This notebook follows a small designed binder, 88 residues long, against the GCN5-related N-acetyltransferase of Rhodoferax ferrireducens, a member of a family that transfers acetyl groups. No assay stands behind any entry: the structures and the effects on binding are all predicted by a model.

Target sequence: MSLPNPHDAMQSLEQAIACGEVRLQKGRVDPTLWMTVDKPNGEMRLTYVRLEASKVVALVMAIACDPYESKPCFNLGYAVAEPCRRKGYAKEIVKSAIAEMKTGFGGAGIVEFYVEAIVGEDNLASIRVAEQVISTSFNSKPDGFTGVPIRQYLLRVAGDTVIHTPK

Starting design: MMSKKEKEIEKETKEVERELEKALSELLMLLKWQWLIEQNKNDEDTIGGNDDDDEKLEKQIIEAASNFKKAKKSAKKRFKKIKKRRKQ

Here is the predicted structure of the unmutated complex.
């Protein structure tokens, strides 16, 4: 249950933008983000992207995964372009994407859902991001495909979680 | 410890829940998308798209709602079968 390769997704999105084949909508919580919806290989996906000079510098993809506590749950994948790595972009875009999901799903009448990140234990950078913006705790699992142990980070997103707006 | 029968019932229960919630989540993603489009009224809030995108979105939402309704009906039938298996 893994997302497409984020690097390939970044390249595909850049091409689709250049050709006018994708519709992007500006975020309501973070107006520096753009988002779109598509259905690659028959599976619906939300994509949040940060653009600089028409280049994708960071993205977050969300797809539905197994429900948690009988509520919708979304698996998040995130990536940053090589020149922009280690500058906090992943942490910032994941935080903003979760806020956009909360606002948008709230506008659609859903006040509670979960997000998850599935991270290999050997991926220290992704672990640090998940610990900072998703959860300080995780569930350990063996990965049936690779044999590398994985961590499942889960966050409950509900109406009592509020994104502060400056006055 | 759960028996083999109890493990099989739990597996089927989770699969029914997974299919139901996946159908719901796809509908939610489209409704969020529609909501965002309705909020972004200025030209600068949108990149790309064409004249028939709104019609395509409406068709996608109708299809997703139909799929969710089918998933709910299927889940009710499968949960009834699961209840019967628990009594045996």
């Amino acid at each position: 249950m893994s997302l497409p390769n984020p690097h390939d997704a970044m390249q595909s999105l850049e091409q689709a933008i250049a050709c006018g084949e994708v519709r992007l909508q500006k975020g309501r919580v973070d107006p520096t983000l753009w988002m779109t919806v598509d259905k690659p290989n028959g599976e619906m996906r939300l994509t949040y992207v940060r653009l600089e000079a028409s280049k994708v510098v960071a993205l977050v993809m969300a797809i539905a995964c197994d429900p948690y506590e009988s509520k919708p749950c979304f698996n998040l994948g995130y990536a940053v372009a090589e020149p922009c790595r280690r500058k906090g972009y992943a942490k910032e875009i994941v935080k903003s994407a979760i806020a956009e999901m909360k606002t948008g799903f709230g506008g659609a009448g859903i006040v509670e859902f979960y997000v998850e990140a599935i991270v290999g234990e050997d991926n220290l950078a992704s672990i640090r991001v998940a610990e900072q913006v998703i959860s300080t705790s995780f569930n350990s699992k063996p990965d049936g495909f690779t044999g590398v142990p994985i961590r499942q980070y889960l966050l409950r997103v509900a109406g009592d979680t509020v994104i502060h707006t400056p006055k | 410890m759960m028996s083999k029968k109890e493990k099989e019932i739990e597996k089927e229960t989770k699969e029914v829940e997974r299919e139901l919630e996946k159908a719901l989540s796809e509908l939610l993603m489209l409704l969020k998308w529609q909501w965002l489009i309705e909020q972004n009224k200025n030209d600068e809030d949108t990149i790309g798209g064409n004249d028939d995108d709104d019609e395509k979105l409406e068709k996608q939402i109708i299809e997703a709602a139909s799929n969710f309704k089918k998933a709910k009906k299927s889940a009710k039938k499968r949960f009834k079968k699961i209840k019967k298996r628990r009594k045996q």

The starting design lays one long helix, helix 1, across the target. In its middle, Leu28 and Met29 reach a greasy patch that includes the target's Met44, Leu46, Ile63, Phe74, Phe105 and Ile110. Nearer the start of the helix, Arg18 forms a salt bridge with the target's Asp66. Toward its end, Trp33, Trp35 and Leu36 cover the target strand around Met35. A loop follows, in which Asn40, Asp45, Thr46 and Ile47 pair with the target's Leu24, Gln25 and Lys26. Helix 2 adds Asp54, which forms a salt bridge with the target's Arg23. This design is the first current lead.

## Trial 1: Ser25Asp

The swap is on helix 1, where Ser25 rests against the target's Phe74. It exchanges a small, neutral side chain for a charged one.

Computed for Ser25Asp: much weaker binding to the target. The current lead stays. The model finds no dependable placement for the mutant, so there are no new contacts to read. A likely reason is that a negative charge is poorly suited to a spot beside an aromatic ring.

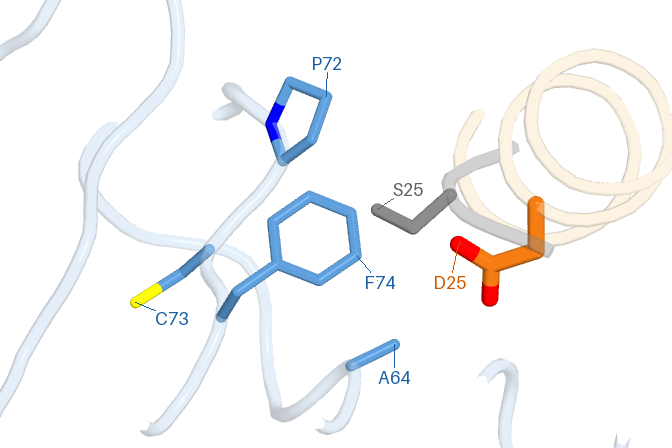
Ser25Asp beside the target's Phe74, Pro72, Cys73 and Ala64, with the old side chain gray, the new one orange and the target's residues blue. Only one of the repeated predictions is pictured each time, with dashes for its possible hydrogen bonds; the discussion ignores those that don't recur across predictions.

## Trial 2: Glu17Gln + Glu44Met

Glu17, on helix 1, lightly touches the target's Pro67 and Ser70. Glu44, in the loop, lightly touches the target's Lys26 and Trp34. Both swaps remove a negative charge.

Glu17Gln + Glu44Met is evaluated for its effect on binding, and the predicted call is strongly unfavorable. The lead is unchanged. The mutant has no reliable modelled pose. Losing a negative charge near the target's Lys26 may contribute, but such light contacts do not explain so large a drop, and the two swaps are not separated.

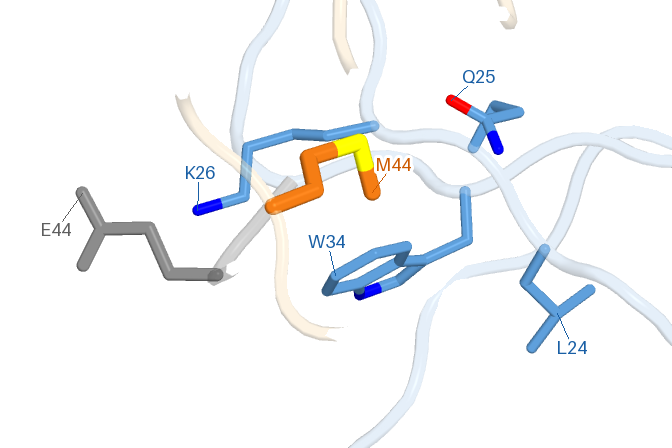
Glu44Met near the target's Lys26, Trp34, Leu24 and Gln25, with the variant laid onto the earlier design's pose.

## Trial 3: Leu28Phe + Gln39Ile

Leu28 packs against the target's Phe105 and Ile110. Gln39, near the end of helix 1, lies against the target's Arg28 and also bonds to it through its own backbone. The mutant puts an aromatic ring at 28 and a greasy branched chain at 39.

Variant Leu28Phe + Gln39Ile: predicted affinity, large loss. The lead holds. The model commits to no arrangement at the interface. Phe28 may be too bulky for the space Leu28 fills, though this pair cannot say which swap does the harm.

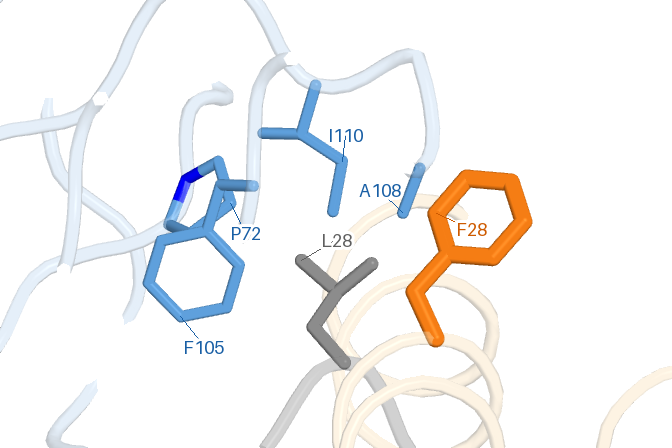
Leu28Phe among the target's Phe105, Ile110, Pro72 and Ala108.

## Trial 4: Leu30Gln

Leu30, on helix 1, packs against the target's Met44. The swap keeps a side chain of moderate length but makes it polar.

Computed for Leu30Gln: much weaker binding to the target. The lead stays as it is. Again the predicted pose is too uncertain to yield contacts. The plain inference is that a polar amide is a poor partner for the greasy Met44.

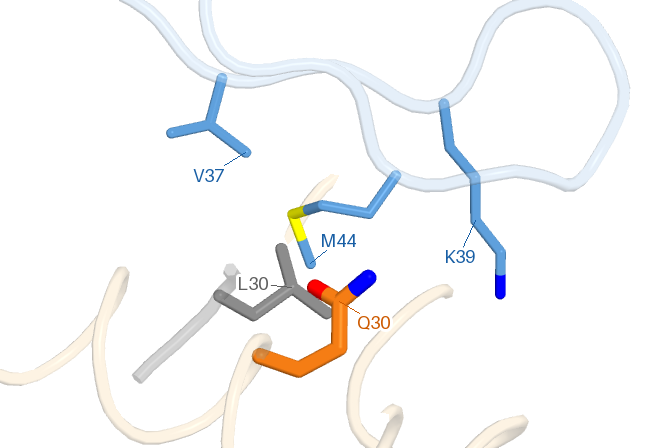
Leu30Gln beside the target's Met44, Val37 and Lys39.

## Trial 5: Asp45Leu + Ile47Thr

Both residues sit in the loop, and both hold the target backbone to backbone: Asp45 at Lys26, Ile47 at Leu24. The Ile47 side chain also packs on the target's Leu24 and Trp34. The mutant makes position 45 greasy and position 47 smaller and more polar.

Asp45Leu + Ile47Thr is evaluated for its effect on binding, and the model's call is strongly unfavorable. The lead is kept. No trustworthy interface emerges. The mutant gives up a negative charge near Lys26 and greasy bulk near Trp34; either could matter, and the pair does not divide the blame.

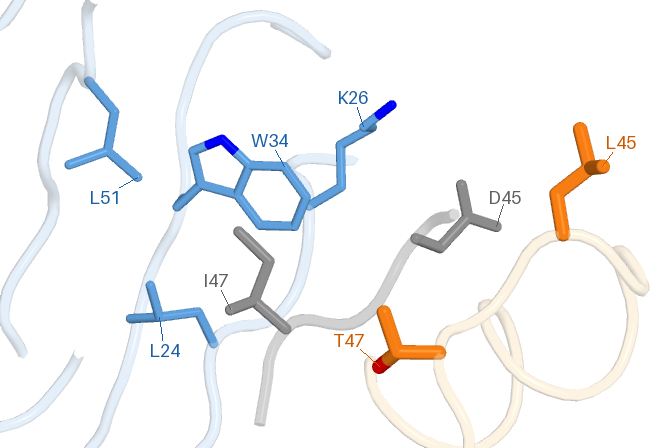
Asp45Leu and Ile47Thr near the target's Lys26, Leu24, Trp34 and Leu51, with the variant laid onto the earlier design's pose.

## Trial 6: Glu26Met + Asn40Glu

Glu26, on helix 1, packs against the target's Met44. Asn40, at the start of the loop, uses its side chain to bond to the target's Gln25 and to the backbone of Lys26. The mutant places a greasy chain at 26 and a longer, charged one at 40.

Variant Glu26Met + Asn40Glu: predicted affinity, large loss. The lead does not change. The modelled complex is left unsettled. Glu40 differs from Asn40 in both size and charge, so it may not keep the same bonds, but the contribution of Met26 remains open.

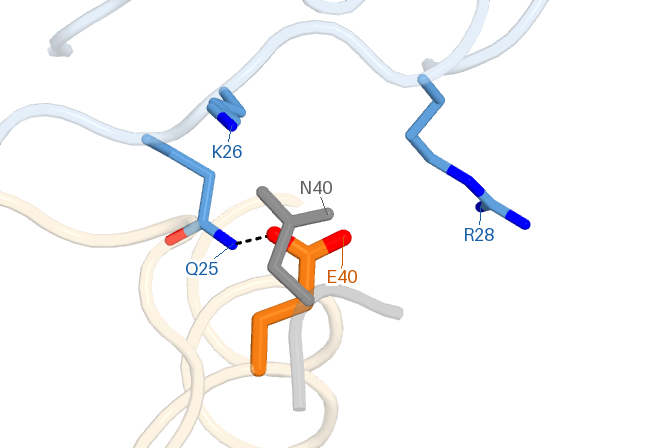
Asn40Glu near the target's Gln25, Lys26 and Arg28.

## Trial 7: Trp33Phe

Trp33, on helix 1, packs across the target's Arg23, Gln25, Met35, Thr36 and Val37. The swap keeps an aromatic ring but makes it smaller.

Computed for Trp33Phe: tighter binding to the target, by a plain margin. This mutant becomes the current lead. Phe33 touches the same five target residues. Elsewhere, Met29 now reaches the target's Arg45, Thr46 packs on Arg23, and the backbone of Asp53 bonds to Arg23, while Ile37 lets go of Arg23. The smaller ring perhaps lets neighboring residues settle closer.

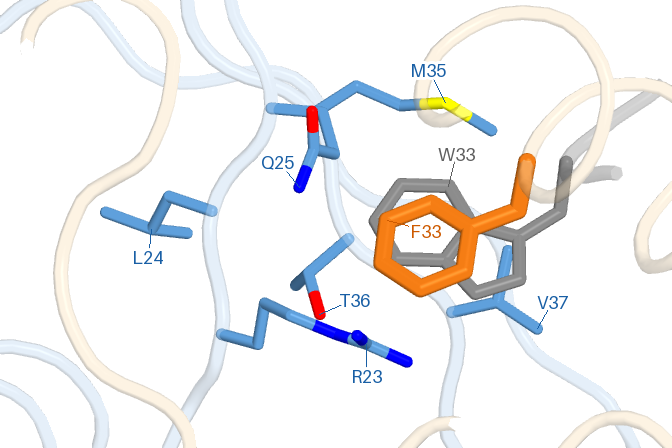
Trp33Phe across the target's Arg23, Gln25, Met35, Thr36, Val37 and Leu24.

## Trial 8: Glu17Asp + Glu21Asn

Both residues are on helix 1, near the target's Pro67. Glu17 only grazes Pro67 and Ser70, while Glu21 packs on Pro67. The mutant shortens the acid at 17 and replaces the acid at 21 with a neutral amide.

Glu17Asp + Glu21Asn is evaluated for its effect on binding, and the predicted call is favorable, again by a plain margin. The mutant is the new lead. Asp17 now packs on the target's Pro67 and Ser70 and bonds to Ser70; Asn21 stays on Pro67. Arg18 also gains Pro67, and Leu24 gains Pro72. The new bond from Asp17 probably helps, but the pair shares the credit.

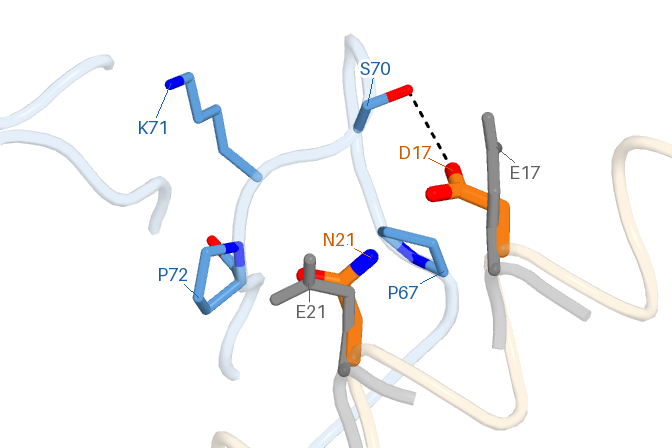
Glu17Asp and Glu21Asn near the target's Pro67, Ser70, Lys71 and Pro72.

## Trial 9: Asp17Arg + Glu26Leu

Asp17 holds the target's Ser70 and Pro67, and Glu26 packs on Met44. The mutant reverses the charge at 17 and makes 26 greasy.

Variant Asp17Arg + Glu26Leu: predicted affinity, large loss. The lead remains. Leu26 still packs on Met44, but Arg17 merely brushes Pro67 and no longer touches Ser70. Arg18 also loses Pro67, and Leu24 loses Pro72. The lost hold on Ser70 fits the result, although Leu26 cannot be cleared of blame.

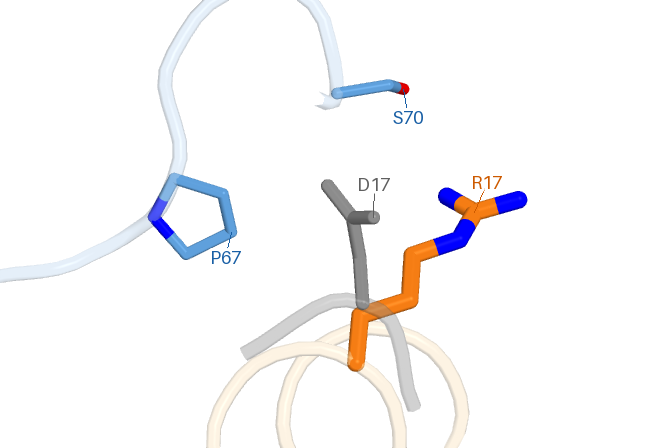
Asp17Arg near the target's Pro67 and Ser70.

## Trial 10: Leu30Phe + Asn40Tyr

Leu30 packs on the target's Met44, and Asn40 bonds to Gln25 and the backbone of Lys26. The mutant brings in two aromatic rings, one on the helix and one in the loop.

Computed for Leu30Phe + Asn40Tyr: much weaker binding to the target. The lead is retained. The model offers no firm pose. Both new side chains are much larger than the old ones, so crowding is a fair guess, without any way to tell at which position.

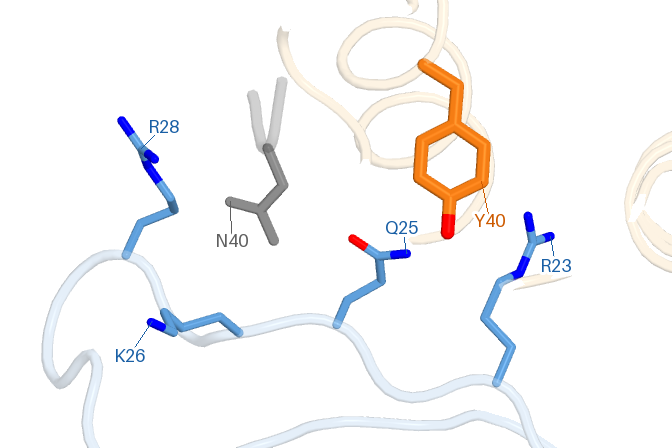
Asn40Tyr near the target's Gln25, Lys26, Arg23 and Arg28, with the variant laid onto the earlier design's pose.

## Trial 11: Leu28Phe

This swap from the third trial returns alone, on the improved background. Leu28 still packs on the target's Phe105 and Ile110.

Leu28Phe is evaluated for its effect on binding, and the predicted call is strongly unfavorable. The lead stands. The placement is once more unreliable. Here the swap needs no partner to bring a large loss, which supports the idea that the rigid ring fits poorly at 28.

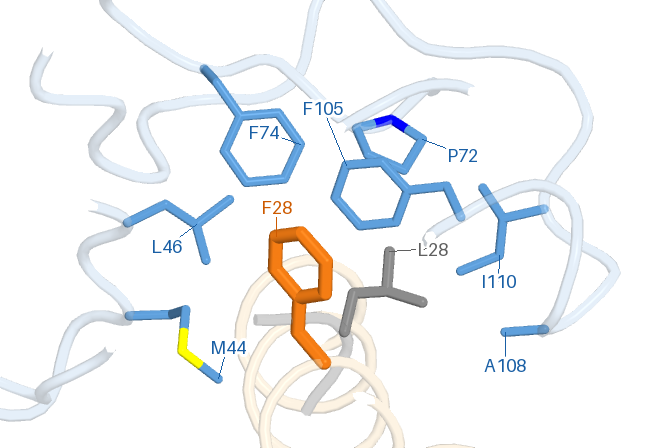
Leu28Phe among the target's Phe105, Ile110, Phe74, Pro72, Met44, Leu46 and Ala108.

## Trial 12: Asn21Glu + Phe33Trp

Asn21 packs on the target's Pro67, and Phe33 covers Arg23, Gln25, Met35, Thr36 and Val37. Both swaps restore the starting residues, while Asp17 stays.

Variant Asn21Glu + Phe33Trp: predicted affinity, large loss. The lead is untouched. Glu21 and Trp33 keep the direct contacts of the residues they replace. The losses lie nearby: Asp17 leaves Ser70, Leu24 leaves Pro72 and Met29 leaves Arg45, while Ile37 regains Arg23. The larger ring at 33 may disturb its neighbors, in keeping with the seventh trial, but Glu21 may share in the effect.

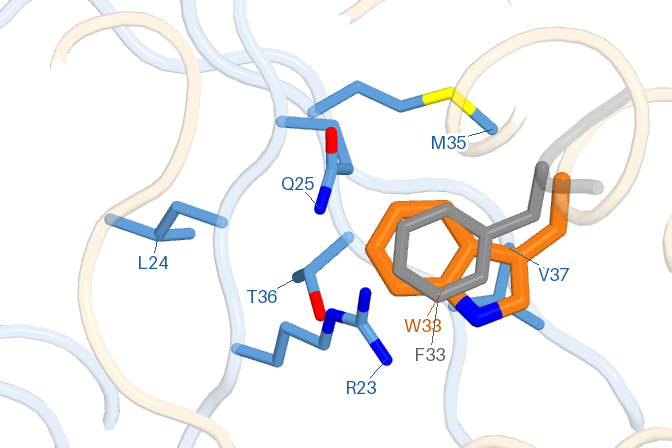
Phe33Trp across the target's Arg23, Gln25, Met35, Thr36, Val37 and Leu24.

## Trial 13: Met29His

Met29, on helix 1, packs on the target's Met44, Arg45, Leu46, Ile63 and Phe74. The swap replaces a flexible, greasy chain with a polar ring.

Computed for Met29His: much weaker binding to the target. The lead carries on. No clear pose comes out of the model. Histidine is probably too polar for a place surrounded mostly by greasy residues.

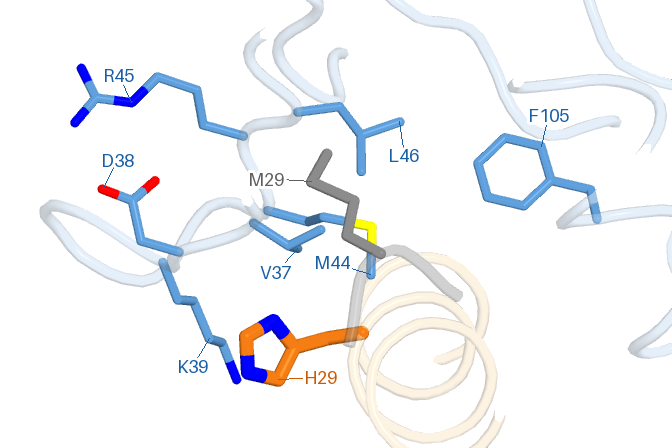
Met29His near the target's Met44, Arg45, Leu46, Phe105, Val37, Asp38 and Lys39.

## Trial 14: Leu24Phe + Glu26Tyr + Leu30Val

All three residues are on helix 1. Leu24 packs on the target's Pro72 and Ile110; Glu26 and Leu30 both pack on Met44. The mutant enlarges 24 and 26 and trims 30.

Leu24Phe + Glu26Tyr + Leu30Val is evaluated for its effect on binding, and the model's call is strongly unfavorable. The lead is the same as before. The interface cannot be read with confidence. Several side-chain sizes change at once along the packed face, which may upset the fit, but no single swap can be singled out.

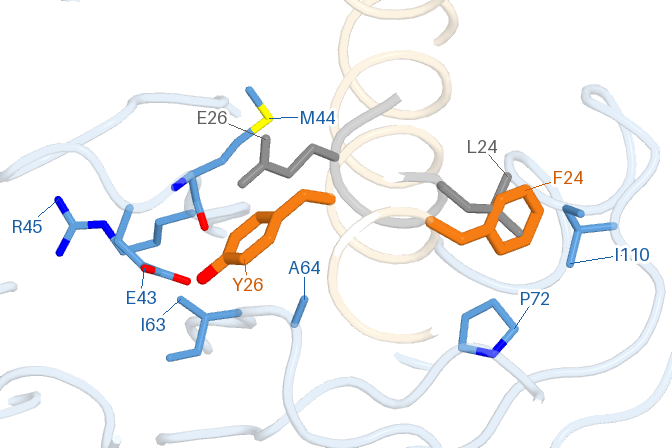
Leu24Phe and Glu26Tyr near the target's Pro72, Ile110, Met44, Glu43, Arg45, Ile63 and Ala64, with the variant laid onto the earlier design's pose.

## Trial 15: Glu10Asp + Arg18Lys + Lys32His

Glu10 has no steady contact with the target. Arg18 forms a salt bridge with the target's Asp66 and packs on Pro67. Lys32 lies against Met35, Gly104 and Phe105, and reaches Glu100 through a salt bridge and a bond to its backbone. The mutant keeps the charge type at 10 and 18 and puts a ring at 32.

Variant Glu10Asp + Arg18Lys + Lys32His: predicted affinity, plain gain. It becomes the current lead. Lys18 keeps the salt bridge to Asp66. His32 gives up Glu100 but adds packing on Leu46 and a hydrogen bond to Tyr48. Asp45 also packs on Lys26. The ring at 32 may suit its partly greasy, partly polar surroundings, yet the three swaps are not separated.

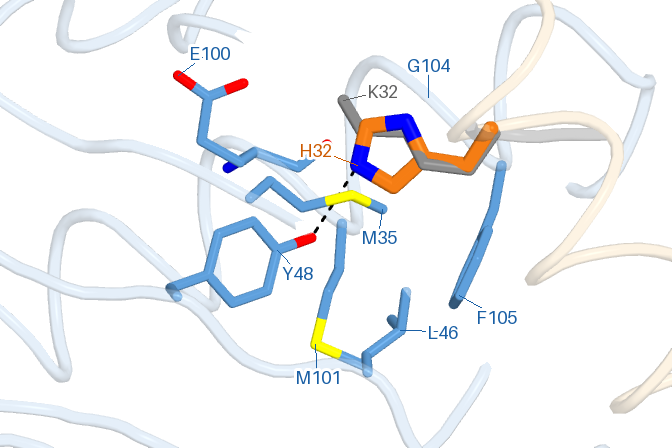
Lys32His near the target's Tyr48, Leu46, Met35, Glu100, Met101, Gly104 and Phe105.

## Trial 16: Asn21Phe + Ile37Arg + Thr46Val

Asn21 packs on the target's Pro67, Ile37 on Gln25, and Thr46 on Arg23 and Gln25, with a bond to Gln25. The mutant puts a large ring at 21, a positive charge at 37 and a greasy chain at 46.

Computed for Asn21Phe + Ile37Arg + Thr46Val: nearly unaltered binding to the target. The lead is not replaced. Phe21 spreads over Pro67, Ser70, Lys71 and Pro72, but Asp17 loses Pro67 and Ser70. Arg37 sits close to the target's Arg23, like charge by like charge, and Val46 drops Gln25. Gains and losses may roughly cancel.

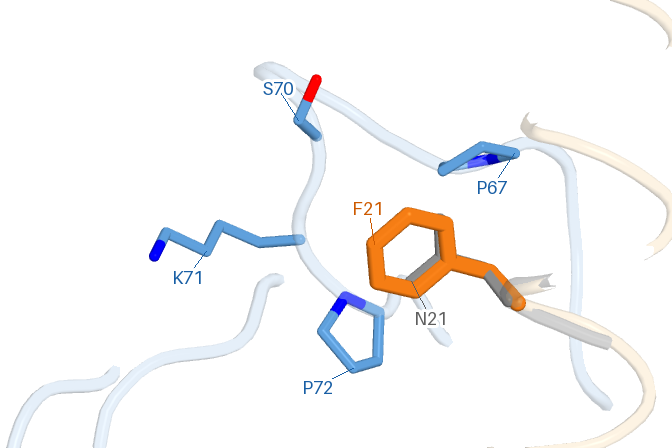
Asn21Phe near the target's Pro67, Ser70, Lys71 and Pro72.

## Trial 17: Leu28Met

Leu28 packs on the target's Phe105 and Ile110. The swap keeps the side chain greasy but makes it longer and more flexible.

Leu28Met is evaluated for its effect on binding, and the predicted call is neutral. The lead stays in place. Met28 keeps both contacts and adds Pro72 and Phe74, while Met29 loses Ile63 and Ala64 and Asp45 loses its packing on Lys26. A flexible chain seems able to fit here, with new packing offset by losses nearby.

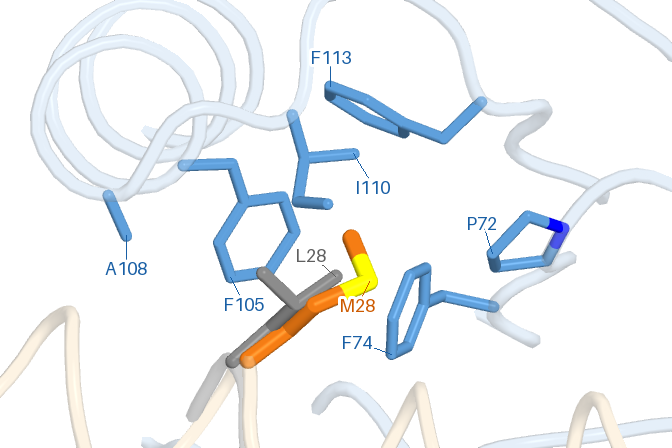
Leu28Met among the target's Phe105, Ile110, Pro72, Phe74, Ala108 and Phe113.

## The final design

The last lead, from the fifteenth trial, is the best overall, with a large predicted improvement over the start. It carries Glu10Asp, Glu17Asp, Arg18Lys, Glu21Asn, Lys32His and Trp33Phe.

Final design: MMSKKEKEIDKETKEVDKELNKALSELLMLLHFQWLIEQNKNDEDTIGGNDDDDEKLEKQIIEAASNFKKAKKSAKKRFKKIKKRRKQ

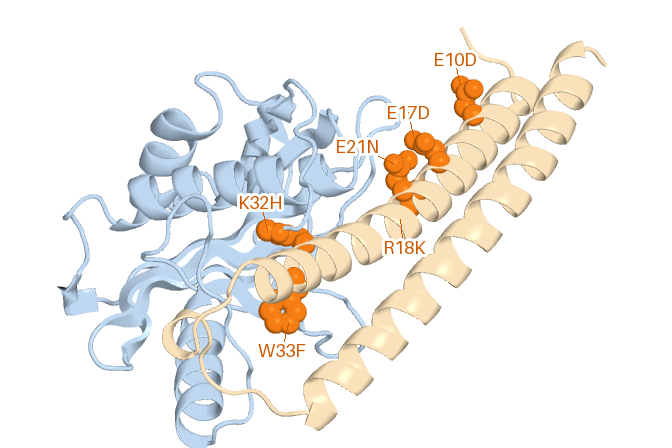
The whole final complex, with the target pale blue, the binder pale orange and the side chains that differ from the start shown as orange spheres.

## What this target wants from a binder

The predictions favor a helix with a greasy, closely fitted center. Position 28 accepts Leu or Met but not Phe. Position 29 wants Met rather than polar His, and position 30 wants Leu rather than Gln; Phe and Val at 30 fail only in company. At 33, Phe is favored over the larger Trp. Position 25 is best kept free of an acid.

Around the target's Asp66, Pro67 and Ser70, a positive residue at 18 and a short acid at 17 look suitable. Gln and Arg at 17 both appear in losing mutants, though never alone. Asn21 belongs to a favorable pair, and Phe21 to a neutral trio. His32 comes with a gain, but its own share is unknown.

In the loop, the safest course is to keep Asn40, Asp45 and Ile47, which hold the target's strand edge; changes there lose, but always in pairs. Glu26 also deserves caution, since Met, Leu and Tyr all fail there in combination. Above all, the predictions warn against bulky rings or misplaced polarity in the packed center.